Editing an antibody Fv against a RelE/ParE family toxin

The target is a bacterial RelE/ParE family toxin from a type II toxin-antitoxin system. Its site is mostly helical and mixes hydrophobic side chains with acidic and other polar ones.

Target sequence: MIAIAKQEIFSRNLNVAKKYPVNLTQQAQKDLEQIFDYIAGDSVNNATNFILQLEKKVYALEDFPDRNPLIPENEFFGTDYRHLIYKKYRVVYRIAEKNVFVLRIFHGAKLLNL

Starting Fv: VH: QVQLQESGPGLVKPSETLSLTCTVSGFSISNYNWHWVRQAPGKGLEWLGVIQSSGSTTYNTPFTSRLTISVDTSKNQFSLKLSSVTAADTAVYYCAREFAQALLHWGQGTLVTVSS VL: EIVLTQSPDFQSVTPKEKVTITCRASQSVGSKLHWYQQKPDQSPKLLIKHATMSQSGIPSRFSGSGSGTDFTLTINSLEAEDAATYYCQQSNSLPWTFGQGTKLEIK

Predicted structure:
């Protein structure tokens, strides 16, 4: 009894610290490739460095993904999506079943198209 | 969307020059880095070289005297020439596009046999 | 030149089991280590770039870890379709190099 209760408490604490797998949709991957190509037209080295830093931020969503704000478009769409912002780019994602699903990555001057 | 297609003779005689072309659709070729990789039958992947968007080339050490990679921007193609071939150069040859310092887009590969 | 040594060269694995493939670099490559899957008669497919970053469309059972000289590709619950040869590749230094490959077969 006591050992089972201790294991259950430890397992709950371990689950709270558990990382959320980050999954890019096919469209989010295409978004990244389009951003790369736009920058690479000027400098492939700059495009590479930018994408590496942007992806680092995206995959950091595995930790505490609910810390980032809900998007204002949720009121219109009836959704619960969140975003992080890096260098004027919006990374729009949702959290479902302890996974992060990255939906879009685009320049913040553009309208969100779902 | 992005497609890479290798083309060239499937049979090359020993001592001659192996010549392959990669045709690229979906991107202007001059702004990106492009690679050649080969694989001998039943063997692993071997990196051959790169042509960078600047036009600068780097070749793997065993190939520095025999390999030339070049770009034809008017045809949106890049090419491989490997001189003085032997049976050891029999392989499937792949062209590839670099994305974020990894090889994301690959052609289908073309088998080149070096035989009399 | 940076030599990449994979382990094991070959492994026969039961479905649903966890598979670990290692790649050791002869000198530090930082995080510039990438993993490819190649099925018979197909082109290589990028699985993981920069040690840990999974490509879109790659099943979540694949993960990468490591930095410096020691890297690991993990398949958490092997499926029959994962029978393939796996390669690591470094982009830290020219010339770029591949590991010798690890062939996985299903029992």

All structures and binding outcomes here come from a computer model's assessment of the interface, not from measurement. Binder residues are marked VH or VL, and numbering runs sequentially along each chain. Each variant is made from, and compared with, the best design so far, called the template.

VH Asn31, in CDR-H1, lightly brushes target Ala40, Gly41 and Val44. What does VH p.Asn31Val do?

Prediction: Computed affinity is lower, and the starting design remains the template. The variant has no reliable pose, but a branched, nonpolar side chain may suit this edge of the site less well than a polar amide.

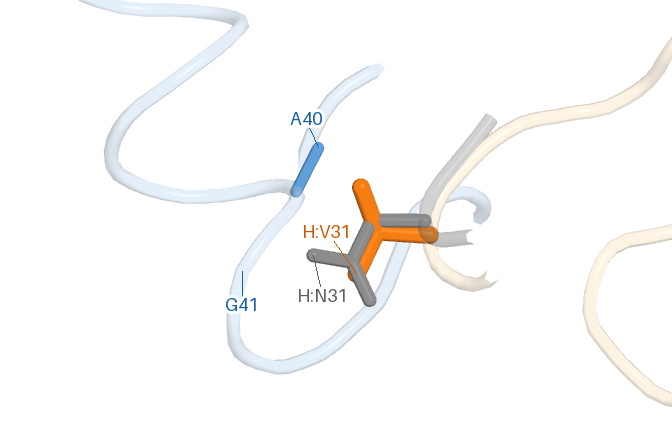
VH p.Asn31Val beside target Ala40 and Gly41, with the old side chain gray, the new one orange and target residues blue. Dashes in these pictures mark polar contacts in a single prediction; the text counts only contacts that most of the models share.

VH Arg97, in CDR-H3, forms a salt bridge with target Asp37. In CDR-L2, VL Ser54 makes a backbone hydrogen bond to target Tyr59, and VL Ser56 rests against target Leu24 and Gln29. What follows from combining VH p.Arg97Ile, VL p.Ser54Gly and VL p.Ser56Asn?

Prediction: The combination is expected to hurt greatly, and the model cannot place it with confidence. Losing the salt bridge is a plausible cause, though no edit is isolated.

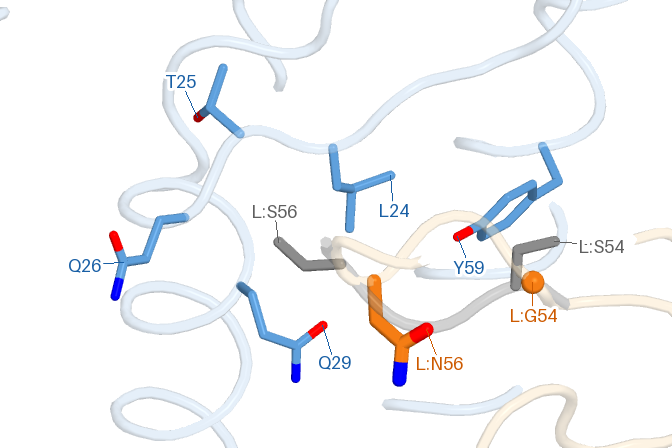
VL p.Ser56Asn and p.Ser54Gly overlaid on the template's pose, near target Leu24, Gln29 and Tyr59.

VH Phe99, in CDR-H3, lies against target Glu33, Phe36 and Ile51. How does VH p.Phe99Val fare?

Prediction: It is far inferior by the score, with no dependable pose. Valine is still hydrophobic, but probably too short to cover the surface that the ring spans.

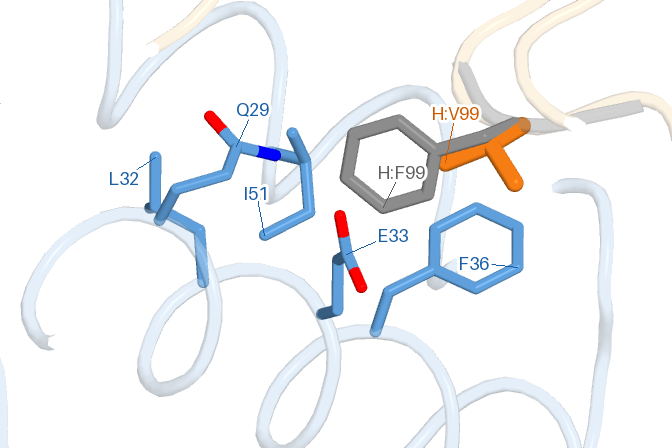
VH p.Phe99Val overlaid on the template's pose, near target Glu33, Phe36 and Ile51.

VH Asn31 only grazes target Ala40, Gly41 and Val44. What happens with the much larger side chain of VH p.Asn31Trp?

Prediction: Modelled affinity is much lower, and the new contacts are uncertain. The indole may crowd the target helix; since valine also scores poorly, lost polarity may matter as well as size.

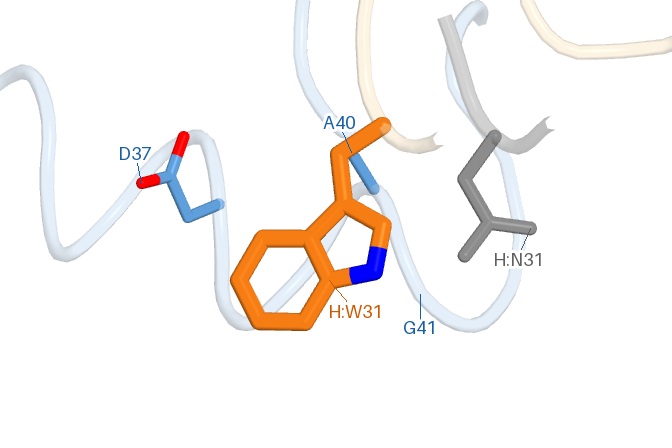
VH p.Asn31Trp beside target Asp37, Ala40 and Gly41.

VH Tyr32, in CDR-H1, contacts target Phe36 and Ala40, VH Arg97 pairs with target Asp37, and VL Ser56 meets target Leu24 and Gln29. What comes of VH p.Tyr32Ile, VH p.Arg97Leu and VL p.Ser56Lys together?

Prediction: They are predicted to diminish binding sharply. No clear pose emerges. An aromatic contact and a charge pair are removed at once, and either loss, or the added lysine, could be responsible.

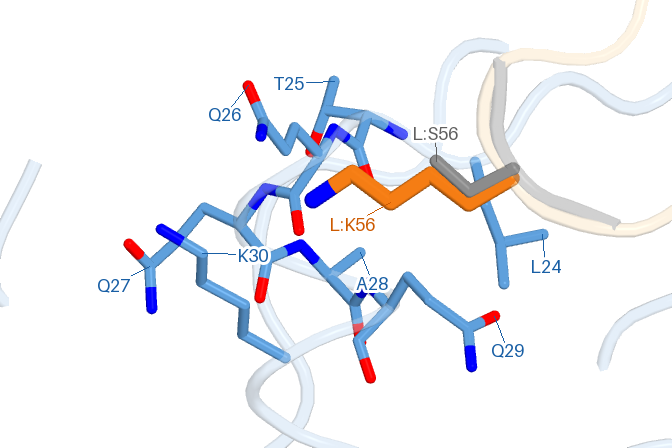
VL p.Ser56Lys overlaid on the template's pose, near target Leu24 through Lys30.

VH Ala100, in CDR-H3, is just within reach of target Phe36, Thr48, Ile51 and Leu52. What is the effect of VH p.Ala100Leu?

Prediction: The edit is expected to hurt, and its placement is unresolved. These largely hydrophobic neighbors suit leucine chemically, so the difficulty may be its length or shape.

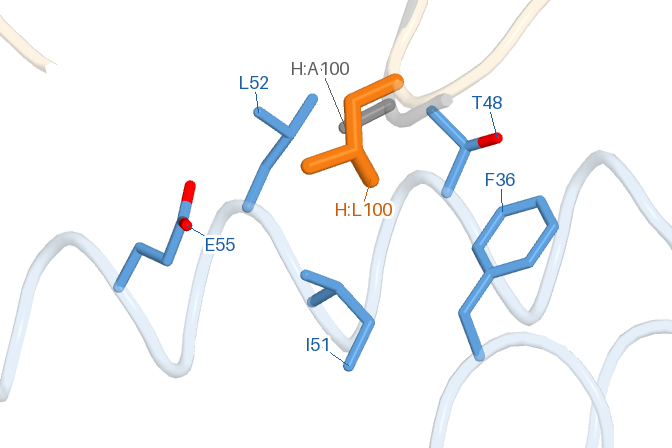
VH p.Ala100Leu among target Phe36, Thr48, Ile51 and Leu52.

VL Gln55, in CDR-L2, makes glancing contact with target Gln29. How does VL p.Gln55Phe compare?

Prediction: It is predicted to be about neutral and is not kept. The ring settles against target Gln29, and VH Phe99 gains contact with target Leu32, but the added packing brings no clear computed advantage.

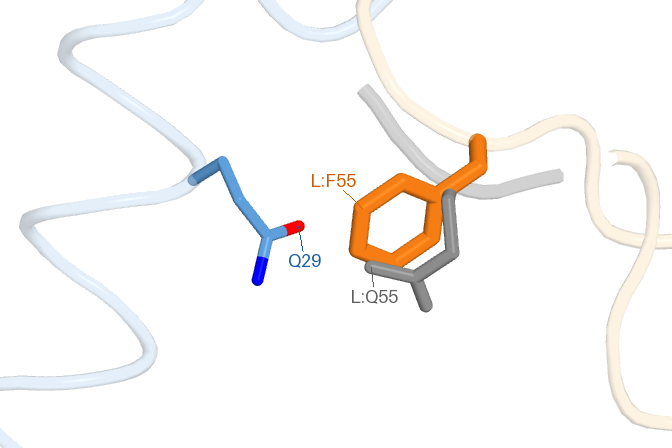
VL p.Gln55Phe beside target Gln29.

The ring of VH Phe99 covers target Glu33, Phe36 and Ile51. What if VH p.Phe99Asn puts an amide there?

Prediction: Computed affinity is far lower, with no trustworthy pose. Polar asparagine shares the fate of nonpolar valine, which suggests that the large, flat ring is what matters.

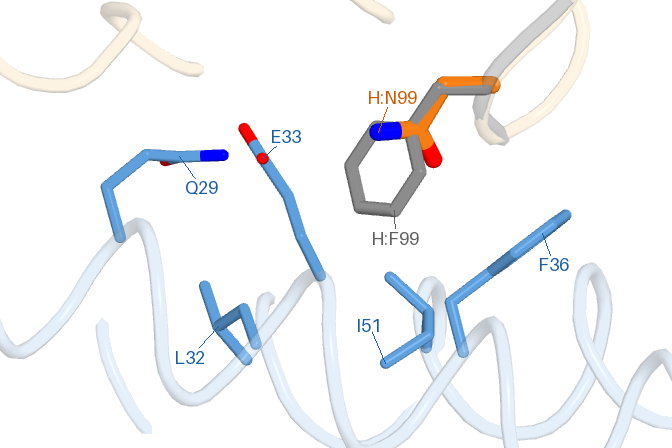
VH p.Phe99Asn overlaid on the template's pose, near target Glu33, Phe36 and Ile51.

Within CDR-H3, VH Arg97 bridges to target Asp37, VH Phe99 meets target Glu33, Phe36 and Ile51, and VH Leu104 leans on target Glu33. What do VH p.Arg97Pro, p.Phe99Ser and p.Leu104Phe do jointly?

Prediction: The set is predicted to be strongly deleterious, and its contacts cannot be assigned. Removing the ring at VH 99 could be enough, though proline also deletes a charge and may distort the loop.

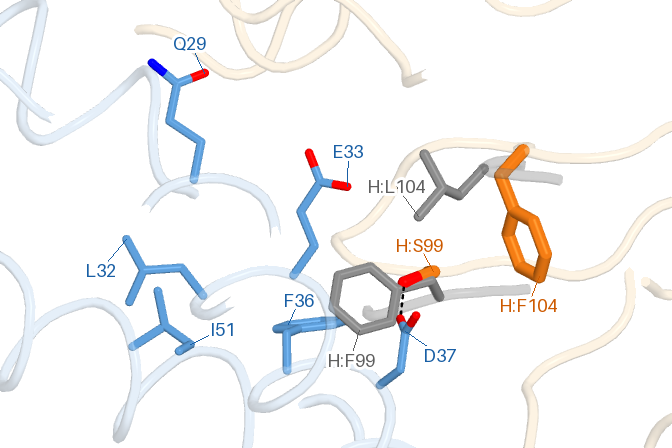
VH p.Phe99Ser and p.Leu104Phe near target Glu33, Phe36, Asp37 and Ile51.

VH Asn33, in CDR-H1, skims target Val44, and VH Phe99 sits on target Glu33, Phe36 and Ile51. VL Met53, in CDR-L2, lies along target Glu55, Lys56 and Tyr59. How does a variant with VH p.Asn33Leu, VH p.Phe99Asp and VL p.Met53Val rank?

Prediction: By the score it is far inferior, and the model finds no convincing arrangement. Aspartate would put negative charge near target Glu33 and a hydrophobic patch, a likely penalty, but the other edits may contribute.

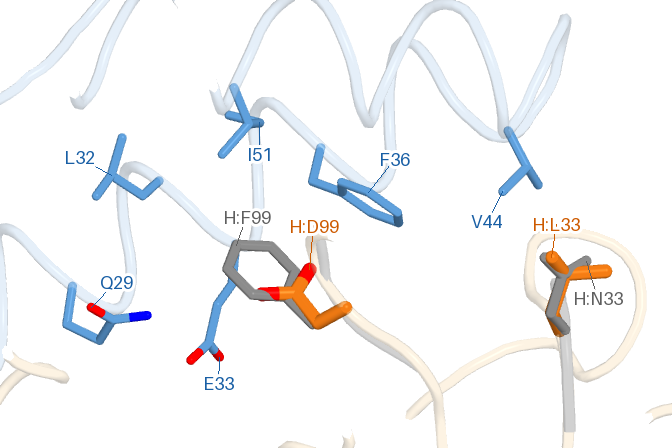
VH p.Phe99Asp and p.Asn33Leu overlaid on the template's pose, near target Glu33, Phe36, Val44 and Ile51.

VH Glu98, in CDR-H3, has marginal contact with target Phe36. What does reversing its charge with VH p.Glu98Arg do?

Prediction: It is expected to hurt badly, leaving the pose undetermined. So slight an original contact does not explain this; arginine may disturb the loop itself.

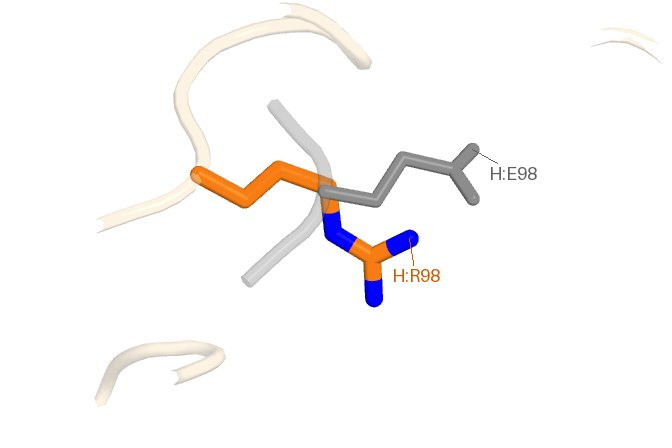
VH p.Glu98Arg, with no target residue close enough to be drawn.

What if the same glutamate, at the fringe of target Phe36, becomes nonpolar through VH p.Glu98Leu?

Prediction: The edit is predicted to boost binding greatly, and this variant becomes the template. VH Leu98 presses against target Phe36, which VH Tyr32 no longer contacts. VH Phe99 reaches target Leu32, while VH Gln101 and VH His105 gain hydrogen bonds to target Asn45 and Glu33, respectively. Leucine probably suits the aromatic neighbor better than either charged residue and may help the loop settle.

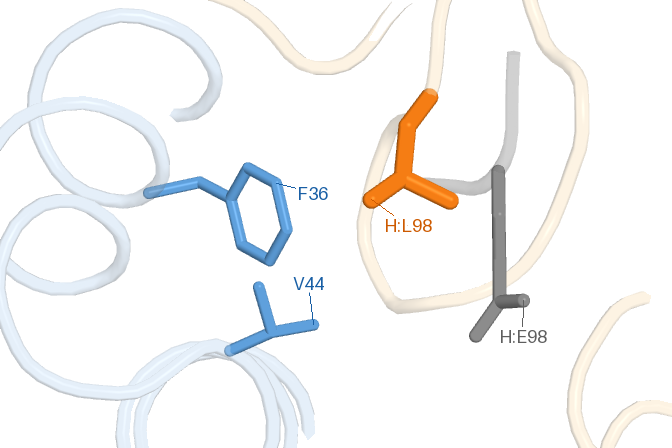
VH p.Glu98Leu beside target Phe36 and Val44.

In this template, VH Arg97 forms salt bridges with target Glu33 and Asp37, and VH Phe99 contacts target Leu32, Glu33, Phe36 and Ile51. VH Gln101 hydrogen-bonds to target Asn45 and touches target Thr48. What results from VH p.Arg97Ala, p.Phe99Val and p.Gln101Ser?

Prediction: Expected affinity is much lower, and no pose is secure. Shortening these side chains probably strips away much of the CDR-H3 contact surface; the valine edit is already costly on its own in the starting design.

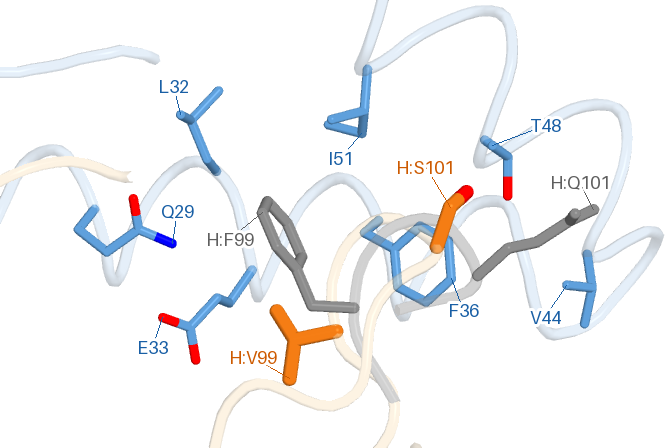
VH p.Phe99Val and p.Gln101Ser overlaid on the template's pose, near target Phe36, Thr48 and Ile51.

VH Leu98 rests on target Phe36, VH Ala100 scarcely reaches target Phe36, Thr48 and Ile51, and VL Ser54 now lacks a consistent target contact. What happens with VH p.Leu98Glu, VH p.Ala100Val and VL p.Ser54Leu?

Prediction: Modelled affinity is higher, and this variant becomes the template, with the original VH Glu98 restored. That glutamate has no stable target contact, VH Val100 nestles against target Ile51 and Leu52, and VL Leu54 makes a backbone hydrogen bond to target Tyr59.

The pose also shifts. VH Asn31, Tyr32 and Ser53 gain packing against target Ala40, Phe36 and Val44, respectively. Target Asp37 loses its packing with VH Tyr32 and its salt bridge with VH Arg97, and VH Gln101 gives up its bond to target Asn45. Valine may fill a space at VH 100 that alanine underfills and leucine overfills, but the gain cannot be credited to any single edit.

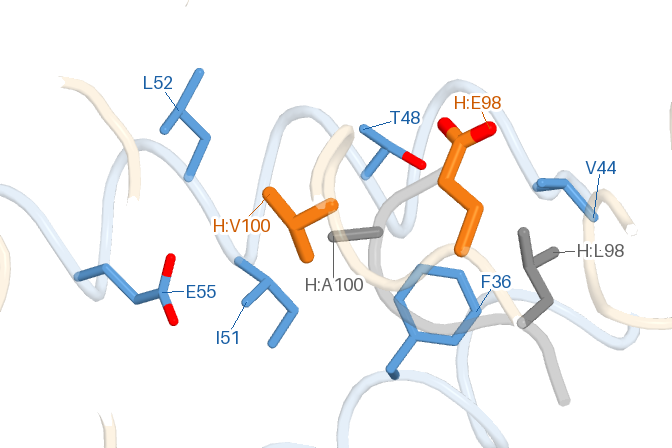
VH p.Ala100Val and p.Leu98Glu near target Phe36, Ile51 and Leu52.

VH Arg97 now pairs with target Glu33. In CDR-L2, VL His50 contacts target Leu52, and VL Leu54 has its backbone bond to target Tyr59. How do VH p.Arg97Asp, VL p.His50Ala and VL p.Leu54Phe fare?

Prediction: Together they are predicted to be highly deleterious, with no well-defined pose. Aspartate may turn attraction to target Glu33 into repulsion, although the lost histidine ring or the bulkier phenylalanine could also matter.

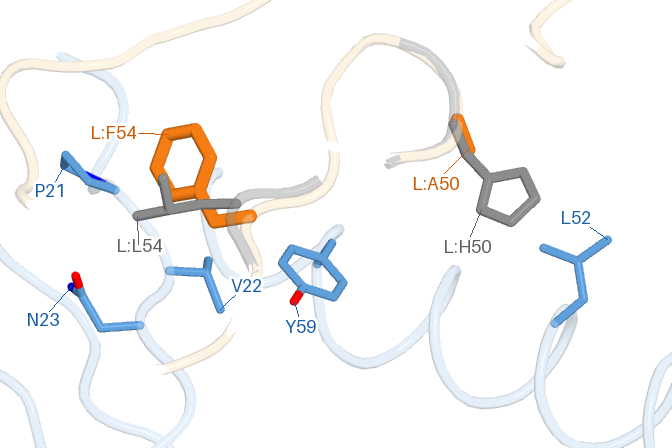
VL p.Leu54Phe and p.His50Ala overlaid on the template's pose, near target Pro21, Leu52 and Tyr59.

In the shifted pose, VH Phe99 lies against target Leu32, Glu33, Phe36 and Ile51. What does VH p.Phe99Asn do in this setting?

Prediction: Computed affinity is again far lower, and the template stands. The variant cannot be placed reliably, and the neighboring VH Val100 apparently does not make up for the missing ring.

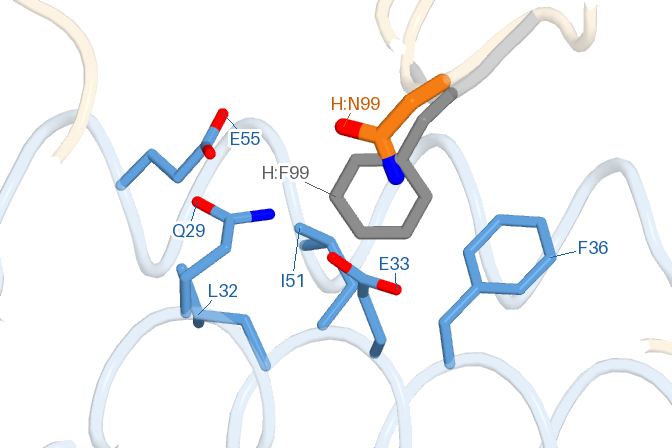
VH p.Phe99Asn overlaid on the template's pose, near target Leu32, Glu33, Phe36 and Ile51.

The best design overall differs from the start by VH p.Ala100Val and VL p.Ser54Leu. It is far superior to the start by the score, and its interface is predicted with confidence.

Final Fv: VH: QVQLQESGPGLVKPSETLSLTCTVSGFSISNYNWHWVRQAPGKGLEWLGVIQSSGSTTYNTPFTSRLTISVDTSKNQFSLKLSSVTAADTAVYYCAREFVQALLHWGQGTLVTVSS VL: EIVLTQSPDFQSVTPKEKVTITCRASQSVGSKLHWYQQKPDQSPKLLIKHATMLQSGIPSRFSGSGSGTDFTLTINSLEAEDAATYYCQQSNSLPWTFGQGTKLEIK

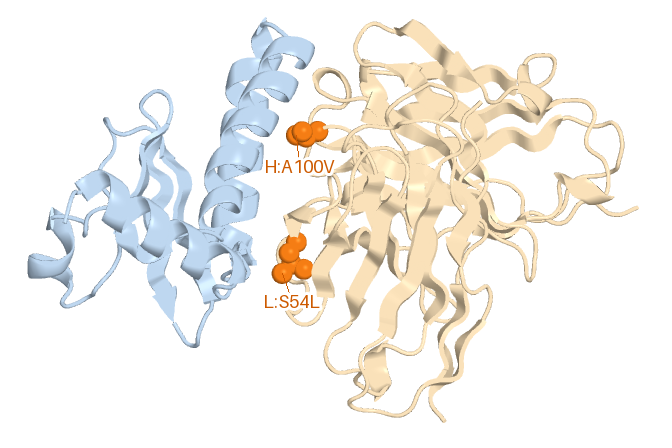
The whole final complex, with the target pale blue, the binder pale orange and side chains that differ from the start as orange spheres.

Against this target, the predictions favor a hydrophobic center in CDR-H3: phenylalanine at VH 99 over target Leu32, Glu33, Phe36 and Ile51, and a compact valine at VH 100 against target Ile51 and Leu52. Leucine at VH 98 is favored in the starting background, though the best design does without it. Arginine at VH 97 complements target Glu33 or Asp37, but is only ever replaced alongside other edits.

Around that center, the favored design keeps aromatic VH Tyr32 by target Phe36 and Asp37, positive VL Lys49 by target Glu55, and VL His50 and Met53 along the helix from target Leu52 to Tyr59. VL Leu54 makes a backbone bond to target Tyr59, while polar VL Gln55 hydrogen-bonds to target Gln29 and VL Ser56 to the backbone of target Leu24 and Thr25. The predictions disfavor small or polar replacements at VH 99, arginine at VH 98, leucine at VH 100, and valine or tryptophan at VH 31.